The target is a thioesterase, an enzyme that hydrolyzes thioester bonds. Its site comprises a largely hydrophobic helix, the edge of a neighboring strand with charged side chains, and nearby loops.

Target sequence: MAADERGLVHGGFVFGLADYAAMLAVNDPNVVLGGAETRFLKPVRVGERLEARARIEETDGRKSRVKVEVLRDSEAVMTGTFSCFTLDRHVFDRP

Starting minibinder, 63 residues: ELRRVDEAIVRIDLDTGRFYIEQPYRDENGNLVRRVRYFDADADESENPPLARFRRLFELLLR

Computed backbone of the complex, before any changes:
Amino acid sequence: MAADERGLVHGGFVFGLADYAAMLAVNDPNVVLGGAETRFLKPVRVGERLEARARIEETDGRKSRVKVEVLRDSEAVMTGTFSCFTLDRHVFDRP
Amino acid sequence: ELRRVDEAIVRIDLDTGRFYIEQPYRDENGNLVRRVRYFDADADESENPPLARFRRLFELLLR
């Protein structure tokens, strides 16, 4: 699932890394992802080193818009904007 | 160069599974600072449940 037989890393994994970095930037235990707009720019192979950089561009109440770049050797392989929400309690504890 | 407190950086080596994580963190005095952590295959992740989930996804990558 995460990579094919030729060593091509599945885009969902790269998205998961970006989403994880976005949640870390918000730094709230009750953060949830509301949506994302992404572009996959370059293929990624098993064995490569990746760096996801996530930066909050705007916060409006409980909504944060987070820009993420995933880099390989300083070259962007994926970019996206993640709409994150901080809830007052864990999403499973809400009515 | 000043580090931004509202930025997170995650580095991952897809060959070894080692993580480097830098994120905003509110310390015991309430100050917003940067927290830097390194994780290898046997690191305790109890304080960061989303990391445990992501790491399991990464382990599937290595199969």

All structures and binding effects here come from computation, not measurement. Each variant is built from and compared with the reference, the best design so far. Target residues are labelled as such; all others are the binder's.

## Variant 1

Problem: If we introduce E7→Q + L14→F + F54→R + F58→P, should we expect improvement?

Solution: No, expect a decline. In the reference, L14, F54 and F58 surround target F13. The variant cannot be placed reliably, plausibly because arginine brings charge into this hydrophobic cluster and proline disrupts the binder's second helix.

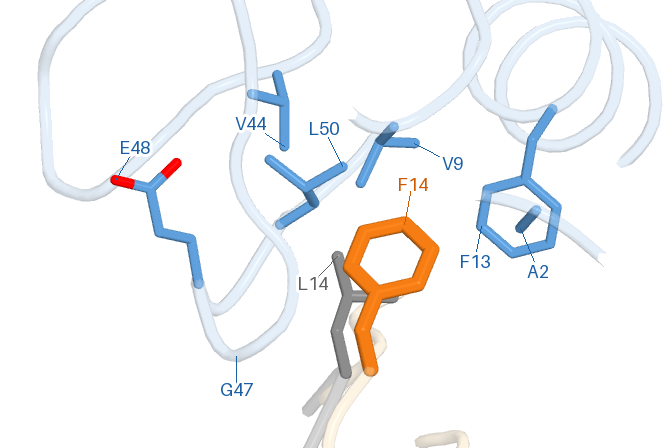
L14→F near target F13, G47 and L50, with the old side chain gray, the new orange and target residues blue. Only one of the repeated predictions is pictured each time, with dashes for its possible hydrogen bonds; the description keeps to bonds found in a majority of the models.

## Variant 2

Problem: Would D6→E + R11→Y + D13→G + L51→Y bind better or worse than the reference?

Solution: Worse, by prediction. R11 and D13, on the binder's first strand, originally form salt bridges with target E51 and R49, respectively. Removing both charges may explain why no dependable complex emerges.

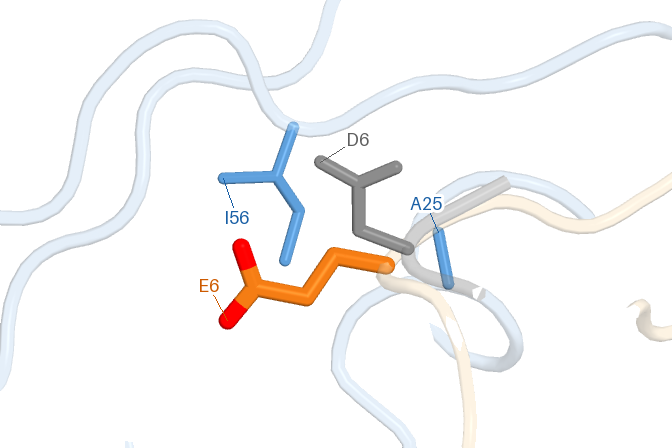
D6→E beside target A25 and I56.

## Variant 3

Problem: What is the verdict on L14→E + P24→A?

Solution: Unfavorable: weaker predicted binding. In the reference, loop residue L14 nestles against target F13 and L50, while P24 meets target A25. The variant's placement is uncertain, but a carboxylate probably suits leucine's greasy niche poorly.

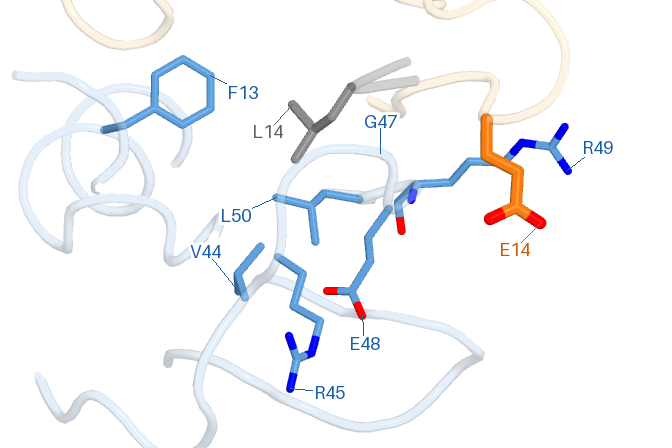
L14→E, overlaid on the reference pose, near target F13, E48 and L50.

## Variant 4

Problem: Does L2→R + D6→E + Y25→T + F58→Y improve binding?

Solution: Yes, it is predicted to, and this becomes the reference. On the second strand, T25 hydrogen-bonds to target N27, which Y25 only grazes. E6 gives up a backbone hydrogen bond to target I56, but R4 no longer crowds the like-charged target R55. Y58 keeps the contact with target F13, and position 2 makes no lasting contact. The new bond and reduced repulsion may both help.

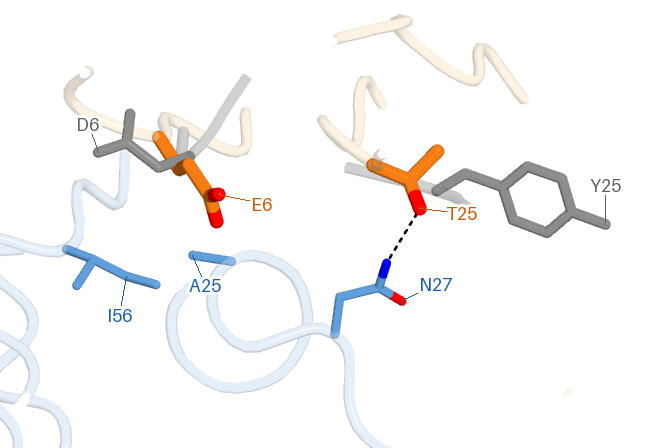
D6→E + Y25→T with target A25, N27 and I56.

## Variant 5

Problem: Judge R11→M + F54→A: does binding drop?

Solution: Yes, predicted binding drops sharply. Methionine cannot replace R11's salt bridge to target E51, and alanine is probably too small to cover target F13, L17 and Y20 as F54 does. No trustworthy structure is available to check either idea.

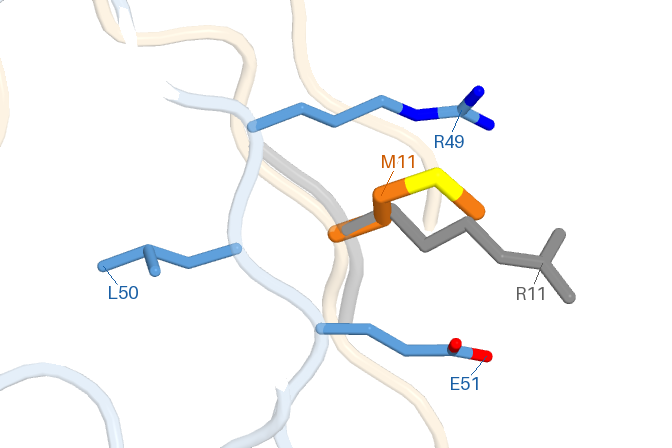
R11→M beside target R49, L50 and E51.

## Variant 6

Problem: Should we expect A8→E + L57→F to improve the binder?

Solution: No, expect a steep decline. In the reference, A8 tucks against target L24 and A25 while its backbone pairs with target A54; L57 merely brushes target F13. The variant finds no convincing fit, perhaps because a larger, charged residue at position 8 disturbs the strand pairing.

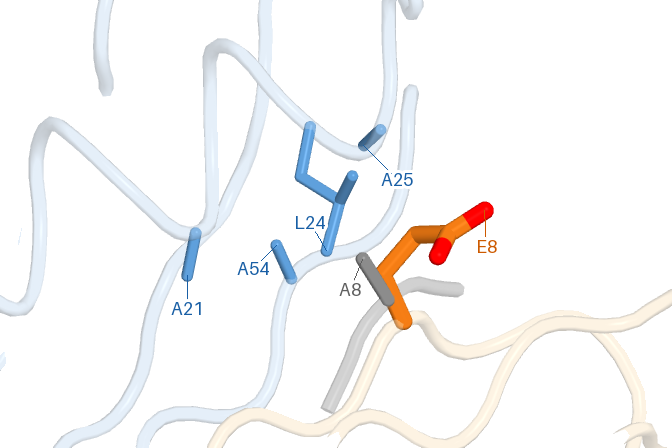
A8→E among target A21, L24, A25 and A54.

## Variant 7

Problem: Would V5→G + T25→L + P50→D + Y58→F bind better or worse?

Solution: Neither; computed binding is about the same, and the reference stays. L25 trades the hydrogen bond to target N27 for packing, F58 only skims target F13, and E7 gains contact with target R53. Position 50 still grazes target Y20, and position 5 remains unengaged. Small gains and losses may cancel.

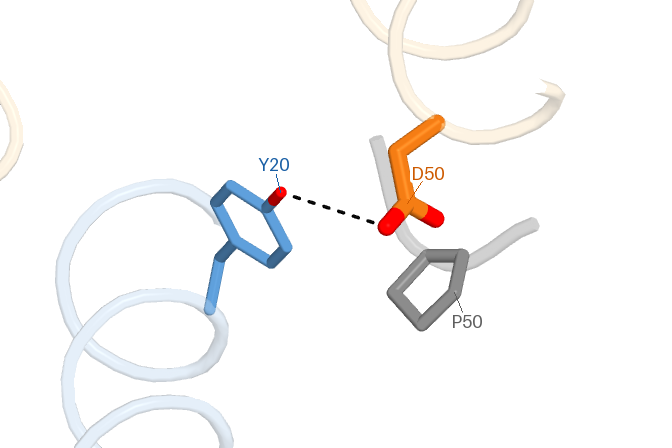
P50→D beside target Y20.

## Variant 8

Problem: What is the verdict on E7→Q + Q23→H + L51→G + L61→D?

Solution: Strongly unfavorable: much weaker predicted binding. In the reference, Q23 hydrogen-bonds to target N27 and the backbone of target L24, and L61 rests against target A2 and F13. The new arrangement is unresolved, but histidine may miss those bonds, glycine may loosen the second helix, and aspartate is a poor hydrophobic partner.

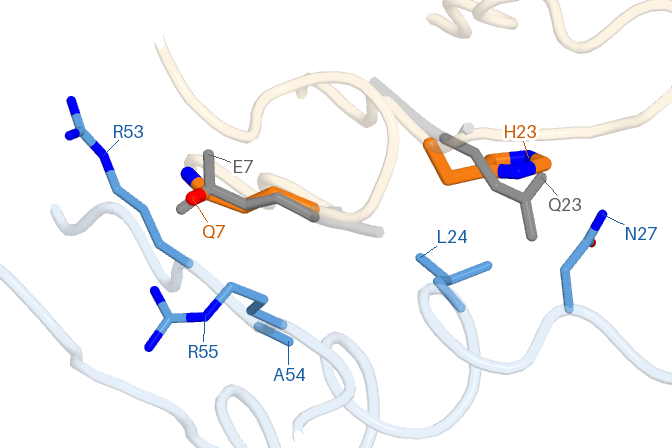
E7→Q + Q23→H with target L24, N27, R53 and R55.

## Variant 9

Problem: Does D13→G + Q23→A + L57→A + L60→H improve binding?

Solution: No, modelled binding worsens. The mutations remove the side chains behind D13's salt bridge to target R49 and Q23's hydrogen bonds. These probably matter more than the leucines' glancing contacts, though the variant cannot be positioned with confidence.

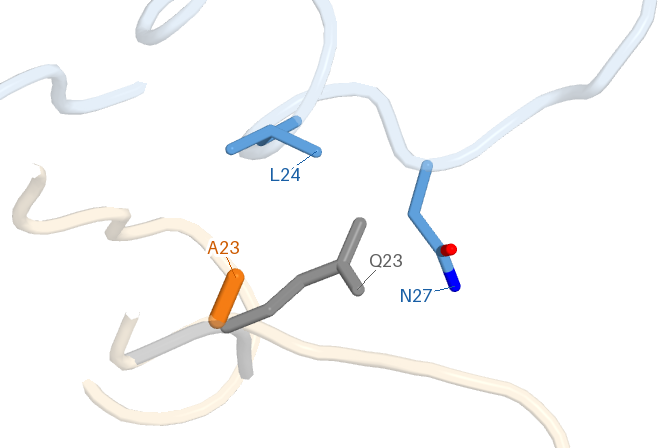
Q23→A beside target L24 and N27.

## Variant 10

Problem: Judge N48→D + P50→R: does binding drop?

Solution: No, predicted binding climbs, and both mutations join the reference. Where P50 only grazes target Y20, R50 lies against target Y20 and M23, and loop residue D48 now lightly touches the same tyrosine. Arginine's long side chain plausibly extends the second helix's grip, although neither mutation is tested alone.

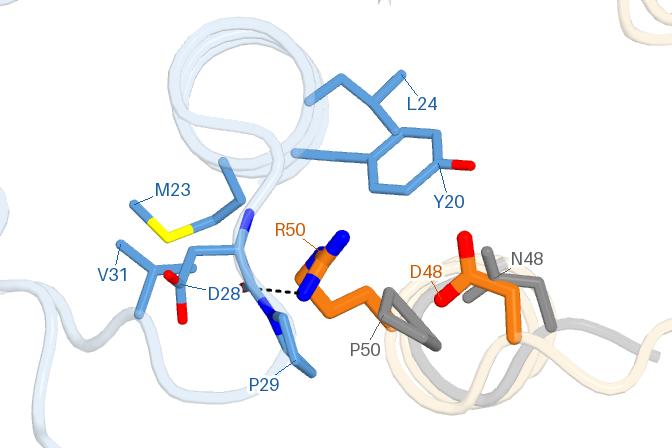
N48→D + P50→R near target Y20, M23 and V31.

## Variant 11

Problem: If we introduce I9→R + Q23→I, should we expect improvement?

Solution: No, expect a decline. I9 leans on target E51, whereas R9 sits beside target R53, where like charges probably repel. I23 still meets target L24 but lacks glutamine's hydrogen bonds. R50 also loses its hold on target Y20 and M23.

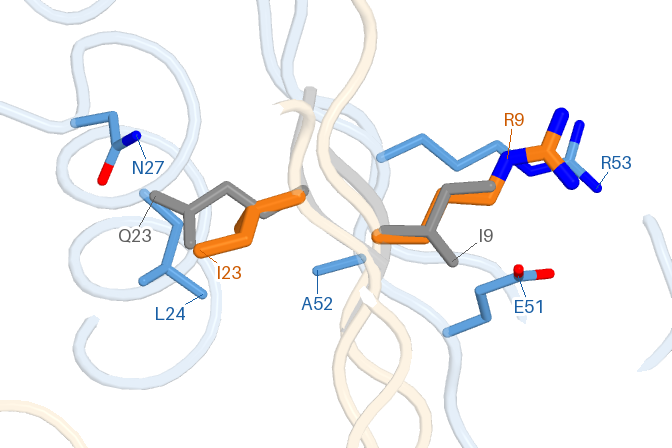
I9→R + Q23→I with target L24, N27, E51 and R53.

## Variant 12

Problem: Would Y58→R + L61→N bind better or worse?

Solution: Worse than the reference, as modelled. Y58 and L61 both cover target F13; R58 has no stable contact, and N61 only skims the surface, losing a backbone hydrogen bond to target A2. This patch appears to prefer hydrophobic partners.

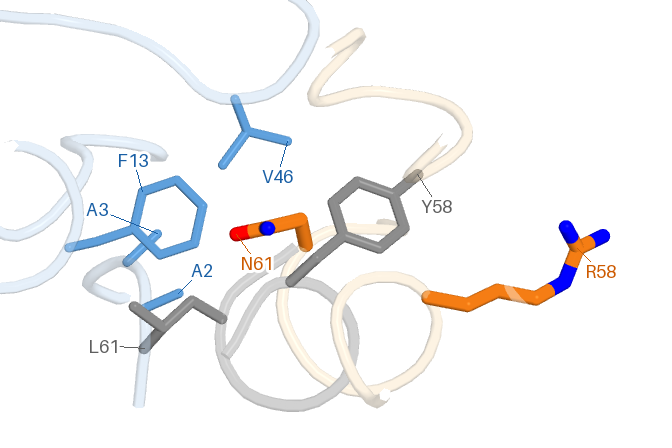
Y58→R + L61→N near target A2 and F13, with the old binder overlaid on the new pose.

## Variant 13

Problem: What is the verdict on L14→A + L61→D?

Solution: Unfavorable: weaker binding is expected. A14 retains contact with target G47 but loses target F13, L50 and the backbone bond to target E48. D61 disengages, and L62 leaves target A2 and V9. Stripping hydrophobic cover from around target F13 is the likely cost.

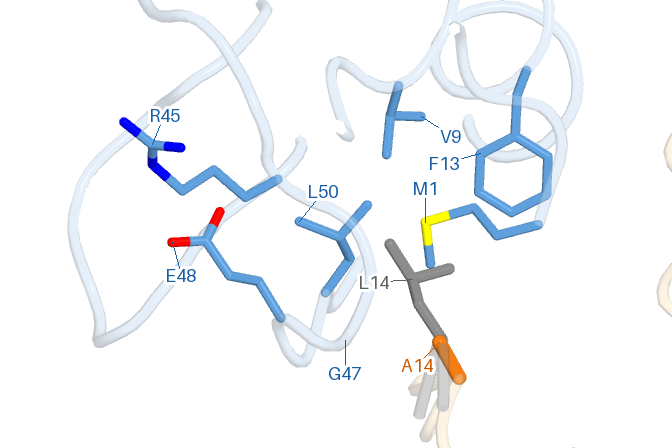
L14→A near target F13, G47, E48 and L50.

## Variant 14

Problem: Does R37→L + L57→H improve binding?

Solution: No, predicted binding is far worse. Position 37, on the third strand, loses a faint contact with target L24, while H57 meets target F13 as leucine does. L61's backbone bond to target A2 disappears, as do L62's contacts with target A2 and V9. These shifts do not readily explain so large a drop.

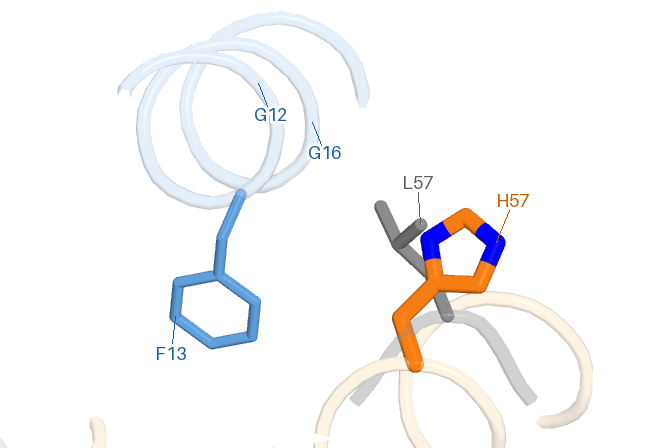
L57→H beside target G12, F13 and G16.

## Variant 15

Problem: Judge E7→D + L14→W + R37→Y + L61→F: does binding drop?

Solution: Yes, computed binding drops. W14 still hydrogen-bonds to target E48, but no longer backbone to backbone, and loses target L50. F61 shifts from target A2 toward target H10 and G12, D7 loosens from target A54 and R55, and Y37 stays marginal. R50's packing also disappears. The bulkier rings may distort the fit.

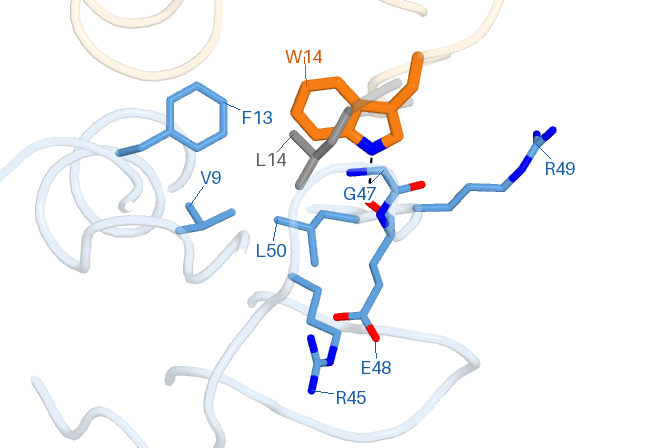
L14→W near target F13, G47, E48 and L50.

## Variant 16

Problem: Should we expect E6→D + A8→M + D48→E + L57→Q to improve the binder?

Solution: No, expect a decline. M8 preserves the strand pairing, and both acidic replacements remain peripheral. However, Q57 loses leucine's contact with target F13, Q23 its packing against target L24, and R50 its contact with target M23. Thinner hydrophobic coverage may be responsible.

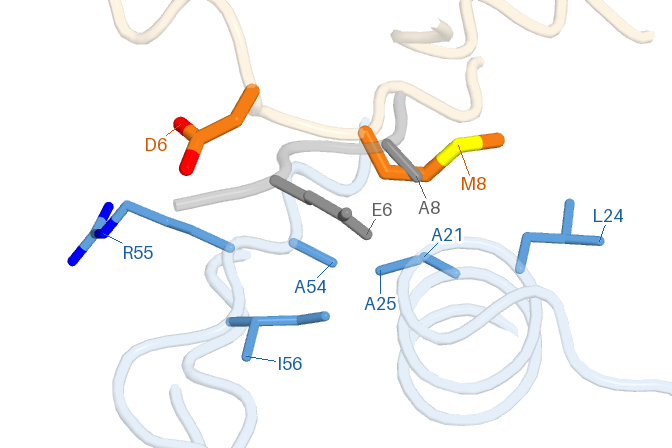
E6→D + A8→M near target L24, A25, A54 and R55.

## Variant 17

Problem: Would F54→L + L60→A bind better or worse?

Solution: Better, by prediction, so both mutations are kept. L54 touches target F13, G16, L17 and Y20 just as phenylalanine does, and A60 newly brushes target M1 and A2. I12 gains packing against target F13 and L50, and D48 hydrogen-bonds to target Y20, although L61 and L62 release target A2. Smaller side chains may let the binder settle more snugly.

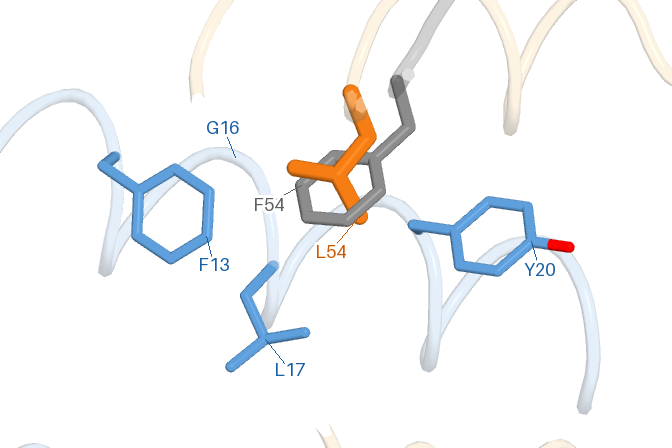
F54→L among target F13, G16, L17 and Y20.

## What the target wants

Variant 17 is the best design overall, with a confidently modelled interface and far better predicted binding than the start. It carries L2→R + D6→E + Y25→T + N48→D + P50→R + F54→L + F58→Y + L60→A.

Final sequence: ERRRVEEAIVRIDLDTGRFYIEQPTRDENGNLVRRVRYFDADADESEDPRLARLRRLYEALLR

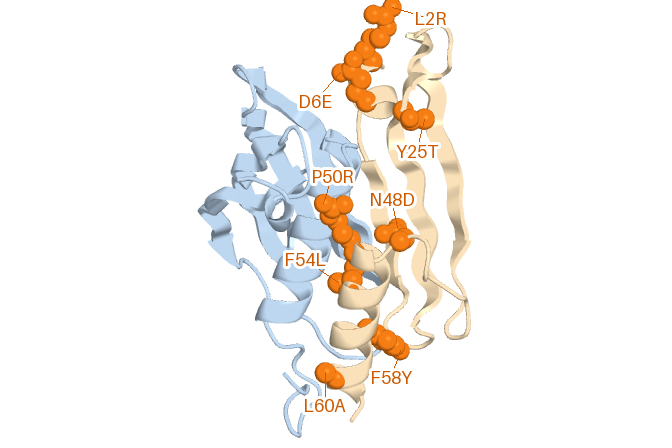
The final complex, with the target pale blue, the binder pale orange and side chains changed from the start as orange spheres.

The predictions favor a binder strand whose backbone pairs with the target's edge through positions 8, 10, 12 and 14. Small A8 and aliphatic V10, I12 and L14 face the target helix, while R11 and D13 complement target E51 and R49.

They also favor hydrophobic cover around target F13, with leucine at 54 and 61, an aromatic ring at 58, and leucine retained nearby at 57. At the rim, Q23 and T25 offer hydrogen bonds to target N27, though T25 appears replaceable, while polar D48 and long R50 engage target Y20.

Because the mutations come in groups, individual preferences remain inferences. The predictions argue against charged or strongly polar replacements around target F13, glutamate at 8, positive charge beside target R53, bulky rings at 14, helix breakers inside the second helix, and giving up the salt bridges or Q23's hydrogen bonds.